The target is a type 1 fimbrial protein from Morganellaceae, possibly a single domain of it: MKDFTIKLIDCPVDTTVAVRFGGTRDASDRDILAIDQVSGGATNVGIALFEKDAVSQIKLYDDSQDVQITGTEINLDYVARYKATDAATPGPANGSAVYSIQYK

The starting binder is a nanobody: QVQLVESGGGLVQAGGSLRLSCTASGYTFSRYLMAWYRQAPGKERELVAAIYNDGSPNYADSVKGRFTISRDNTKNTVSLQMDSLKPEDTAVYYCNAARITLDGFGADDFWGQGTQVTVSS

Predicted starting complex, target first:
Amino acid sequence: MKDFTIKLIDCPVDTTVAVRFGGTRDASDRDILAIDQVSGGATNVGIALFEKDAVSQIKLYDDSQDVQITGTEINLDYVARYKATDAATPGPANGSAVYSIQYK
Amino acid sequence: QVQLVESGGGLVQAGGSLRLSCTASGYTFSRYLMAWYRQAPGKERELVAAIYNDGSPNYADSVKGRFTISRDNTKNTVSLQMDSLKPEDTAVYYCNAARITLDGFGADDFWGQGTQVTVSS
């Protein structure tokens, strides 16, 4: 379980935003990220993304919950968790996502 | 350090076309989502188009059917073909590259300086 933050600067006041995450989908669970494929790497595990509460999943290519911006800068906080898709095997389980900001 | 340089903005008559280009230096281009955002004076910034690292595009409803985003990972270039331009498309257009690495590092994003697009009626 790992917290991460997207910092927005130069934001319009009273703007509502959401984040849409994308990337390589896990082969077994299209809503989560595949890990990087490396020699000796973990198998049957992907990376699920969550809101700050670590319970509300953000599916890939869906918008996160809306956040109201009240200043010119804001931190958007999220959580990444490993998710077993079958009987997982140990090893390196790094990954990455891409994202865009949905200004509403 | 990553740098993004936009080009192709300018003045055009309504109904005309422009092609914006953004060239990236100093990083592996194929690992990022590339996007165009725009902001007109007195208006909020908005996402215009994004192209994911697998080449899948996403467009704002206001530009669907008129704008086409494409990327060339061998030239580290993202382009926005803008057809059937309207005065409402007048804005500064910004190129953006964004990704998250989850192996101990947070969000990573870069912005260009922007290029002005002006559509006269």
């Amino acid at each position: 379980m790992k917290d991460f933050t997207i910092k927005l600067i130069d934001c319009p006041v009273d703007t509502t935003v959401a984040v849409r995450f994308g990337g390589t989908r896990d082969a077994s669970d299209r809503d989560i990220l595949a890990i990087d494929q490396v020699s000796g790497g973990a198998t049957n595990v992907g990376i699920a993304l969550f809101e700050k509460d670590a319970v509300s999943q953000i599916k890939l290519y869906d918008d996160s919950q809306d956040v109201q911006i009240t200043g010119t800068e804001i931190n958007l906080d999220y959580v990444a968790r490993y998710k077993a898709t079958d009987a997982a095997t140990p090893g390196p389980a790094n990954g990455s996502a891409v994202y865009s900001i949905q200004y509403k | 350090q990553v740098q993004l340089v936009e080009s192709g903005g300018g003045l055009v008559q309504a109904g005309g076309s422009l092609r914006l280009s953004c060239t990236a230096s100093g990083y592996t281009f194929s690992r990022y989502l590339m996007a165009w955002y725009r902001q007109a004076p007195g208006k909020e910034r908005e996402l215009v188009a994004a192209i994911y690292n697998d080449g899948s595009p996403n467009y704002a409803d206001s530009v669907k059917g008129r704008f086409t985003i494409s990327r060339d990972n061998t030239k580290n270039t993202v382009s926005l073909q803008m057809d059937s331009l309207k005065p409402e498309d007048t804005a500064v257009y910004y190129c953006n590259a964004a990704r998250i690495t989850l192996d101990g590092f947070g969000a990573d994003d870069f912005w260009g300086q922007g290029t002005q697009v002006t559509v006269s009626s």

The site centres on the target's strand from Ser96 to Tyr103 and nearby hydrophobic residues, including Phe4 and Ile6. The binder's CDR3 makes backbone hydrogen bonds to target Gly95 and Ala97, while CDR1, CDR2 and framework side chains lie further along the strand. Numbering is sequential along each chain, not by an antibody scheme. Every structure and binding outcome here is computed, and nothing has been measured.

## Trial 1: position 109

The mutation is asparagine in place of Asp109, a CDR3 residue that grazes target Tyr99. The predicted binding outlook is neutral, so the incumbent (the best design so far) stays. Asn109 also brushes target Lys7 and Leu8, and binder Leu102 gains a backbone hydrogen bond to target Lys2, with no evident benefit.

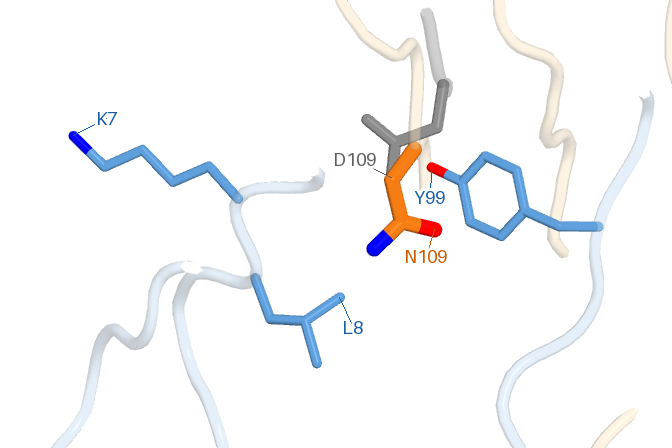
Asparagine in place of Asp109 near target Lys7, Leu8 and Tyr99, with the old side chain gray, the new one orange and the target blue. Only one of the repeated predictions is pictured each time, with dashes for its possible hydrogen bonds; some don't hold up in repeat predictions, and the text doesn't count them.

## Trial 2: position 58

Methionine goes in place of CDR2's Asn58, which hydrogen-bonds to target Arg20. This binder is expected to bind about as tightly as the incumbent, which stays. Met58 rests against Arg20 instead, and binder Tyr52 loses target Gly22. The hydrogen bond appears replaceable.

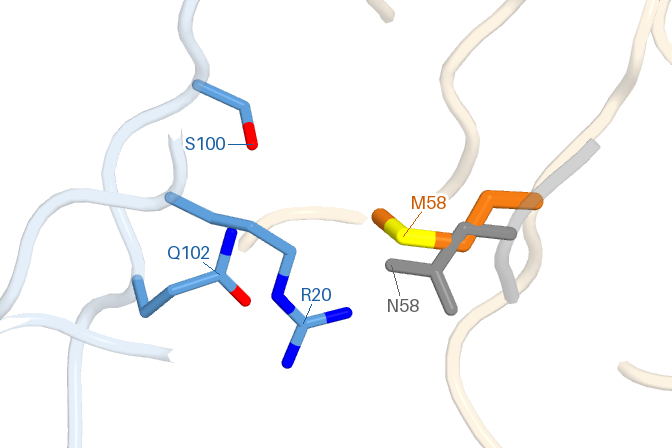
Methionine in place of Asn58, with target Arg20, Ser100 and Gln102.

## Trial 3: position 100

Here leucine is in place of Ile100, which sits against target Phe4, Ile6, Phe21 and Tyr99 and pairs its backbone with Ala97. Predicted binding worsens, and the complex cannot be modelled reliably. The two side chains are isomers, so shape probably matters beyond hydrophobicity.

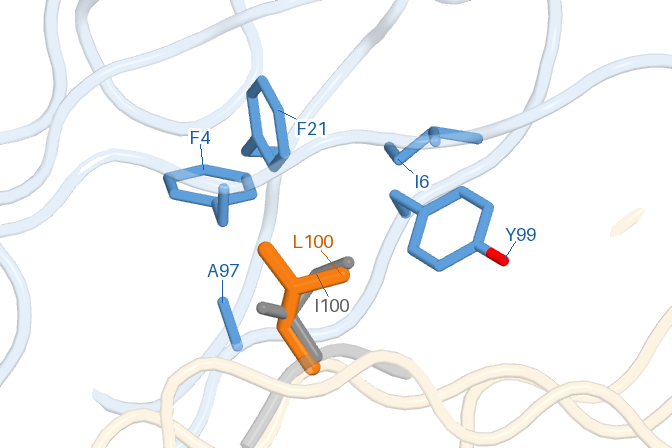
Leucine in place of Ile100 among target Phe4, Ile6, Phe21 and Tyr99.

## Trial 4: positions 52, 103 and 104

This trial puts arginine in place of Tyr52, glutamine in place of Asp103 and leucine in place of Gly104. Tyr52 contacts target Gly22, Tyr61 and Val98, Asp103 meets Asn94, and Gly104 has no steady partner. The modelled complex shows severely impaired binding, and its geometry is uncertain. Replacing an interface ring with a charge is one suspect, but the effects cannot be separated.

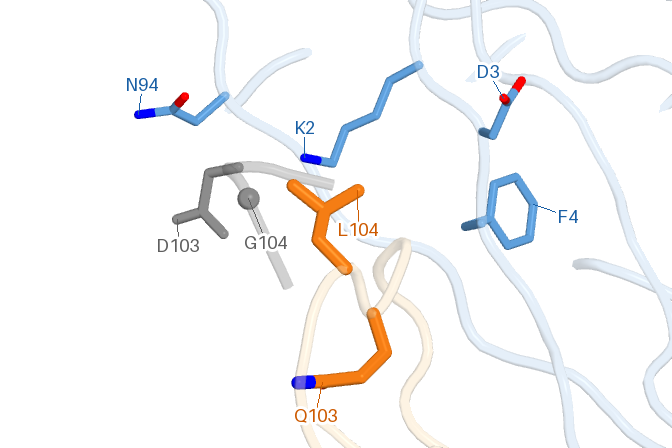
Leucine in place of Gly104 and glutamine in place of Asp103, overlaid on the earlier pose near target Lys2, Phe4 and Asn94.

## Trial 5: position 33

The mutation is tryptophan in place of Leu33, where the binder's CDR1 lies on target Val98, Tyr99 and Ser100. The predicted outlook is strongly negative, with no dependable binding mode. The indole is probably too bulky this close to the strand.

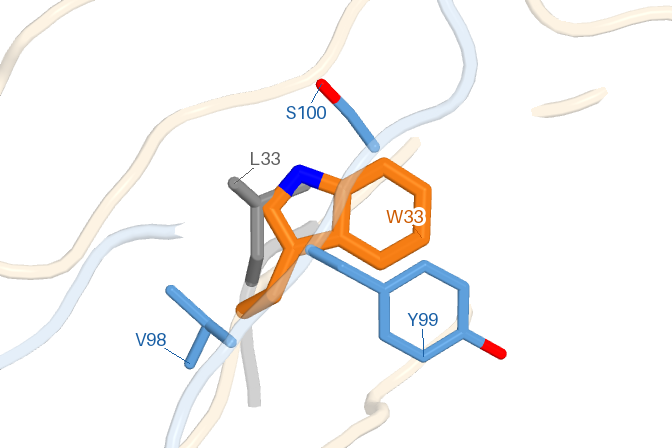
Tryptophan in place of binder Leu33, facing target Val98, Tyr99 and Ser100.

## Trial 6: position 52

Threonine goes in place of Tyr52, the CDR2 ring against target Gly22, Tyr61 and Val98. This binder is expected to bind far less tightly, and its placement is unclear. Threonine keeps a hydroxyl but likely cannot cover the same surface.

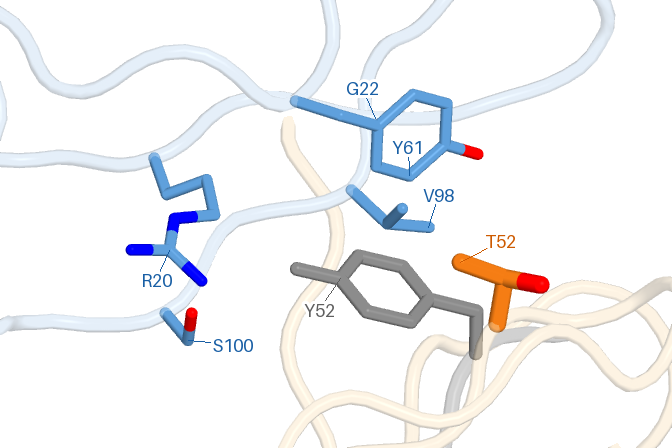
Threonine in place of Tyr52, with target Gly22, Tyr61 and Val98.

## Trial 7: positions 54, 99 and 100

The mutations are methionine in place of Asp54, tryptophan in place of Arg99 and valine in place of Ile100. Asp54 grazes target Tyr61, Arg99 skims Ser96 through Tyr99, and Ile100 fills the patch around Phe4. Predicted binding worsens, leaving no trustworthy pose. Valine may underfill that patch, though either companion could be responsible.

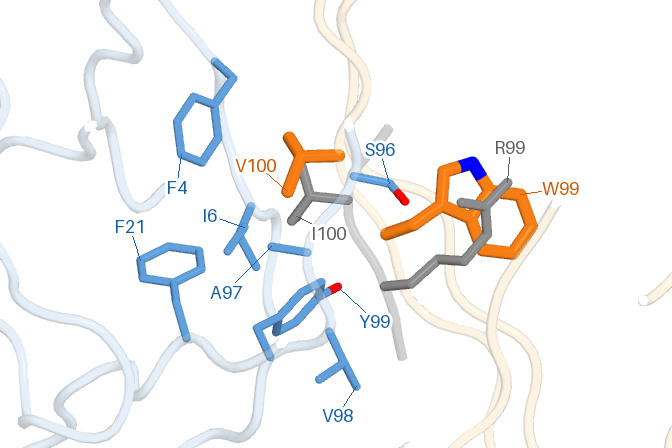
Valine in place of Ile100 and tryptophan in place of Arg99, near target Phe4, Ile6 and Ser96 through Tyr99.

## Trial 8: position 102

Phenylalanine goes in place of CDR3's Leu102, which contacts target Phe4, Ile47, Ala80 and Gly95. The modelled complex shows improved binding, and this becomes the incumbent. Phe102 keeps those contacts and the backbone pairing with Gly95, reaches target Leu33, Leu49, Ser96 and Ala97, and adds a backbone hydrogen bond to Lys2. The ring seems to fill a hydrophobic pocket that leucine leaves partly empty.

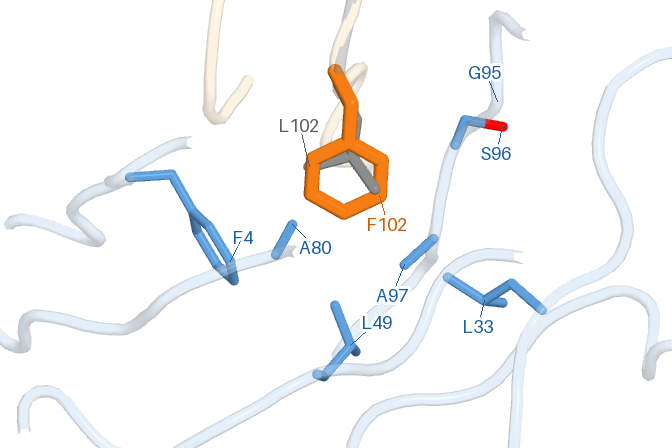
Phenylalanine in place of Leu102 among target Phe4, Leu33, Leu49 and Ala80.

## Trial 9: position 108

Next is glycine in place of Asp108, which lightly touches target Tyr99. The predicted outlook is neutral, and the incumbent stays. Gly108 still grazes Tyr99, while binder Phe102 loses its bond to target Lys2. Neither that bond nor the carboxylate seems essential.

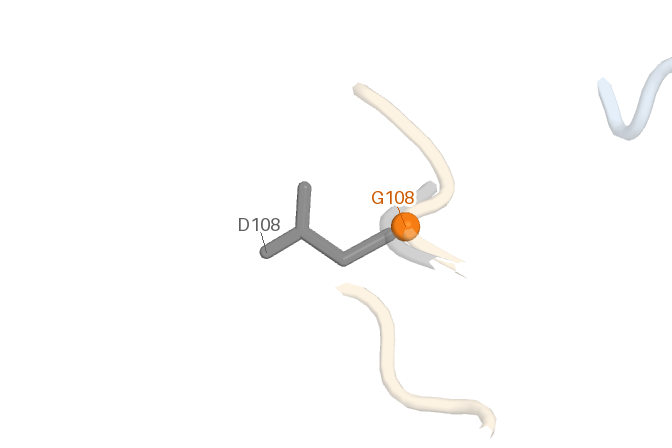
Glycine in place of Asp108, with no target residue near enough to draw.

## Trial 10: position 109

Threonine goes in place of Asp109, at the edge of target Tyr99. This binder should bind about as tightly as the incumbent, according to the prediction, and is not kept. The contact remains glancing, which may explain why both neutral polar replacements are tolerated.

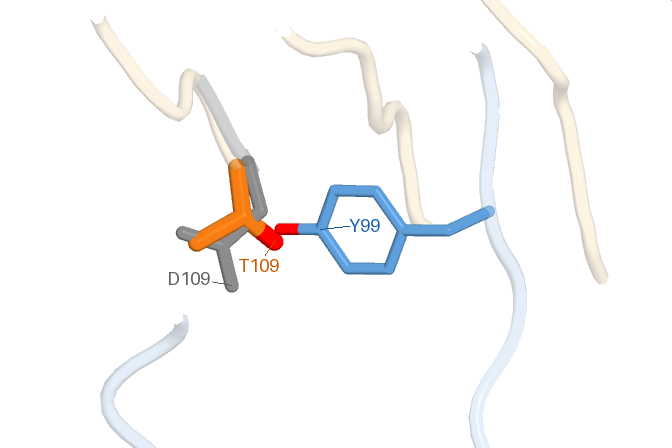
Threonine in place of Asp109 beside target Tyr99.

## Trial 11: position 32

The mutation is glutamate in place of Tyr32, a CDR1 residue that only brushes target Val98. Predicted binding worsens sharply, and no reliable arrangement emerges. So light a contact does not explain this, though the ring might support the binder's own loops.

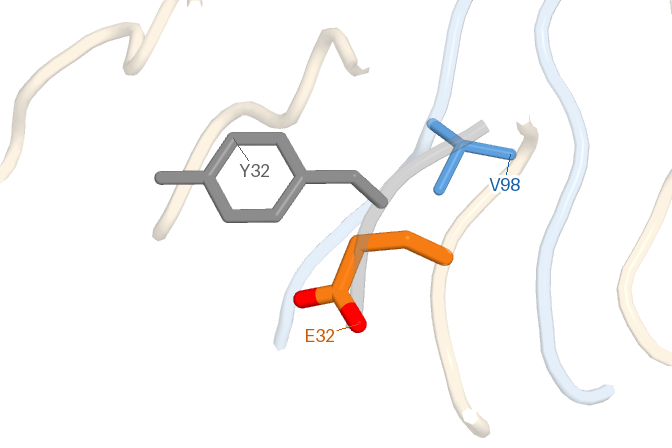
Glutamate in place of Tyr32 near target Val98.

## Trial 12: positions 53, 99 and 103

This trial has arginine in place of Asn53, lysine in place of Arg99 and glycine in place of Asp103. Asn53 grazes target Val98, Arg99 skims the same strand, and Asp103 meets Asn94. The modelled complex shows severely impaired binding and is poorly defined. Arginine might crowd the strand or glycine loosen CDR3, but neither is isolated.

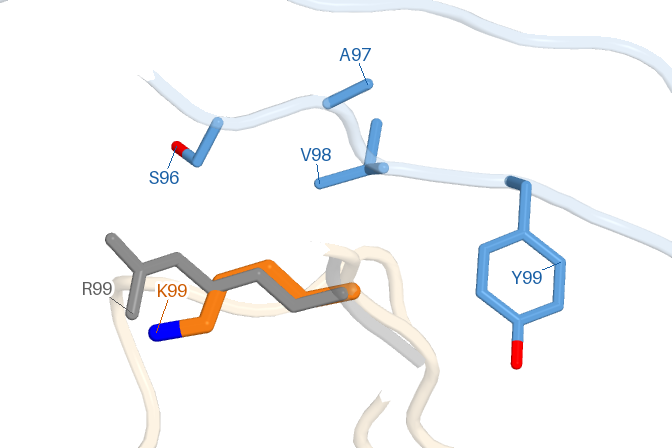
Lysine in place of Arg99 alongside target Ser96 through Tyr99.

## Trial 13: positions 52, 58 and 99

The mutations are tryptophan in place of Tyr52, glycine in place of Asn58 and tryptophan in place of Arg99. Tyr52 lies on target Gly22, Tyr61 and Val98, Asn58 now only brushes Arg20, and Arg99 skims the strand. The predicted outlook is strongly negative, with the docking uncertain. Keeping position 52 aromatic is not enough in this combination.

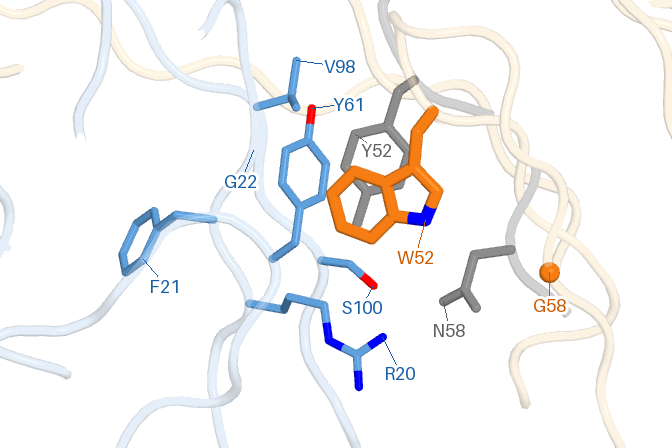
Tryptophan in place of Tyr52 and glycine in place of Asn58, near target Arg20, Gly22, Tyr61 and Val98.

## Trial 14: position 101

Serine goes in place of Thr101, which lightly touches target Gly95 and Ser96. This binder is expected to bind more tightly and becomes the incumbent. Its contacts are unchanged, so they do not explain the gain. Losing a methyl might help the neighbouring Ile100 and Phe102 settle.

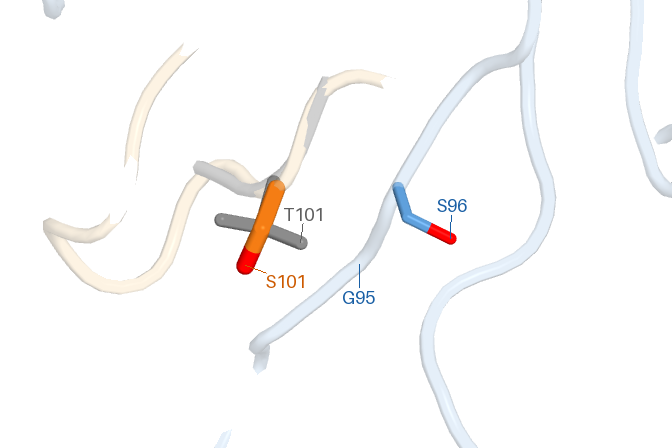
Serine in place of Thr101 beside target Gly95 and Ser96.

## Trial 15: positions 31, 56 and 109

Here we have leucine in place of Arg31, isoleucine in place of Ser56 and asparagine in place of Asp109. Arg31 grazes target Val98, Ser56 has no steady partner, and Asp109 grazes Tyr99. Predicted binding improves, and all three carry forward. Leu31 and Ile56 add no contacts, Asn109 again brushes target Lys7 and Leu8, and binder Asp108 gains a backbone hydrogen bond to target Tyr99. That bond may help, but no single mutation earns the credit, and Asn109 alone is neutral in trial 1.

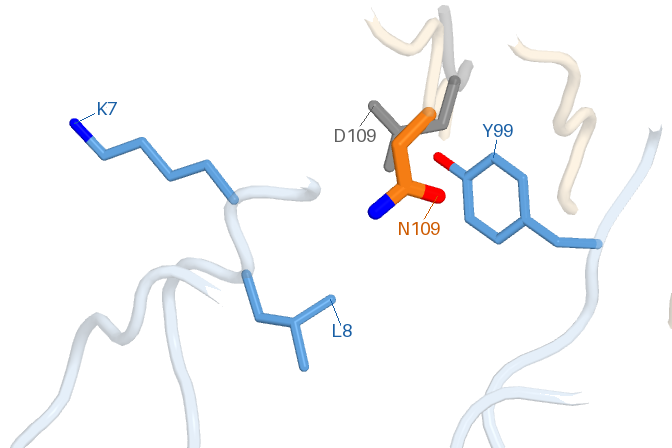
Asparagine in place of Asp109, with target Lys7, Leu8 and Tyr99.

## Trial 16: positions 33, 52 and 102

This trial puts phenylalanine in place of binder Leu33, aspartate in place of Tyr52 and isoleucine in place of Phe102. The first two flank target Val98, and the third occupies the pocket by Ile47 and Leu49. The modelled complex shows severely impaired binding, without a credible pose. Each position is sensitive when changed alone, so any could contribute.

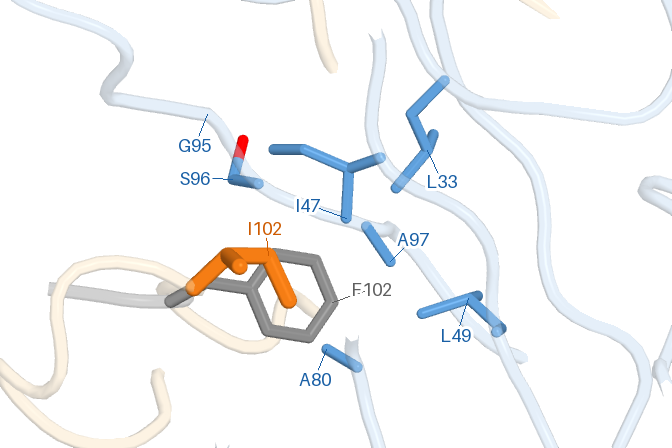
Isoleucine in place of Phe102 among target Leu33, Ile47, Leu49 and Ala80.

## Trial 17: positions 34, 104 and 106

The mutations are serine in place of Met34, asparagine in place of Gly104 and threonine in place of Gly106. Only Gly104 touches the target, lightly, at Lys2. The predicted outlook is positive, and this becomes the incumbent. None of the new residues makes steady contact, and Phe102 loses its bond to target Lys2. Contacts do not account for the gain, though replacing glycines may stiffen CDR3.

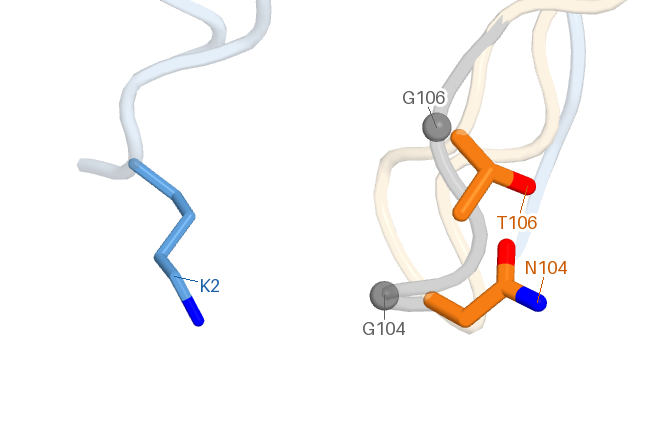
Asparagine in place of Gly104 and threonine in place of Gly106, with target Lys2.

## Trial 18: positions 52, 99 and 103

Methionine goes in place of Tyr52, lysine in place of Arg99 and proline in place of Asp103. Tyr52 spans target Gly22, Tyr61 and Val98, Arg99 skims the strand, and Asp103 meets Asn94 near the like-charged Asp36. This binder is expected to bind far less tightly. Met52 retains only Val98, Lys99 leans on target Ser96, and Pro103 keeps Asn94. Lost coverage at position 52 plausibly outweighs any relief of charge repulsion, although proline could also strain the loop.

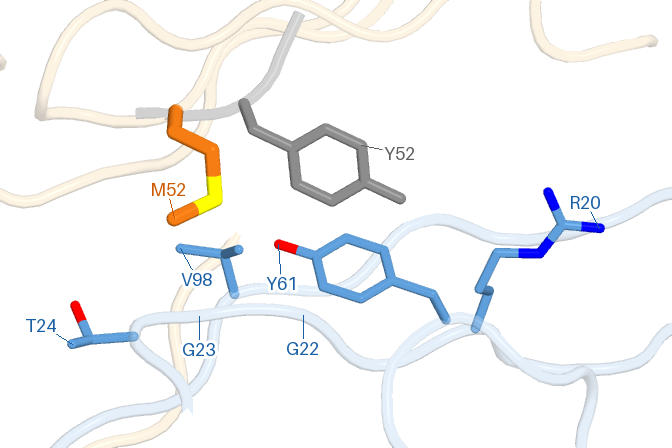
Methionine in place of Tyr52, with target Gly22, Tyr61 and Val98.

## The resulting design

The best design comes from trial 17: QVQLVESGGGLVQAGGSLRLSCTASGYTFSLYLSAWYRQAPGKERELVAAIYNDGIPNYADSVKGRFTISRDNTKNTVSLQMDSLKPEDTAVYYCNAARISFDNFTADNFWGQGTQVTVSS

It carries Leu31, Ser34, Ile56, Ser101, Phe102, Asn104, Thr106 and Asn109. It is predicted to bind far better than the starting nanobody, with a confidently modelled interface.

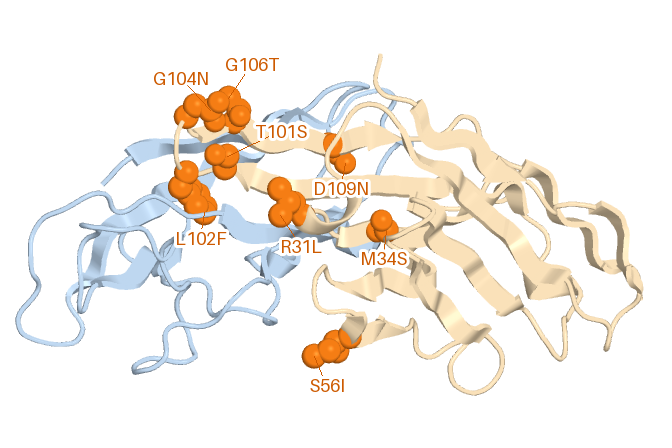
The final complex, with the target pale blue, the binder pale orange and the changed side chains as orange spheres.

## What this target wants

The predictions favor a CDR3 that pairs its backbone with target Gly95 and Ala97 and presents well-fitted hydrophobic side chains: isoleucine at binder position 100, against target Phe4 and Tyr99, and phenylalanine at 102, in the pocket by Ile47 and Leu49. Serine is preferred over threonine between them.

Along the strand, they favor keeping binder Leu33 and Tyr52 around target Val98. Framework Tyr37 and Arg45 contact target Tyr103, and Tyr37 also bonds to the backbone of Ile101, though neither is varied here. Binder positions 58, 108 and 109 tolerate the replacements tried.

The changes to avoid are extra bulk at binder position 33, glutamate at 32, leucine at 100 and replacement of Tyr52, which fares badly in every variant tried. Variants at Arg99 or Asp103 also lose predicted binding, but always alongside other mutations, so their own roles remain open.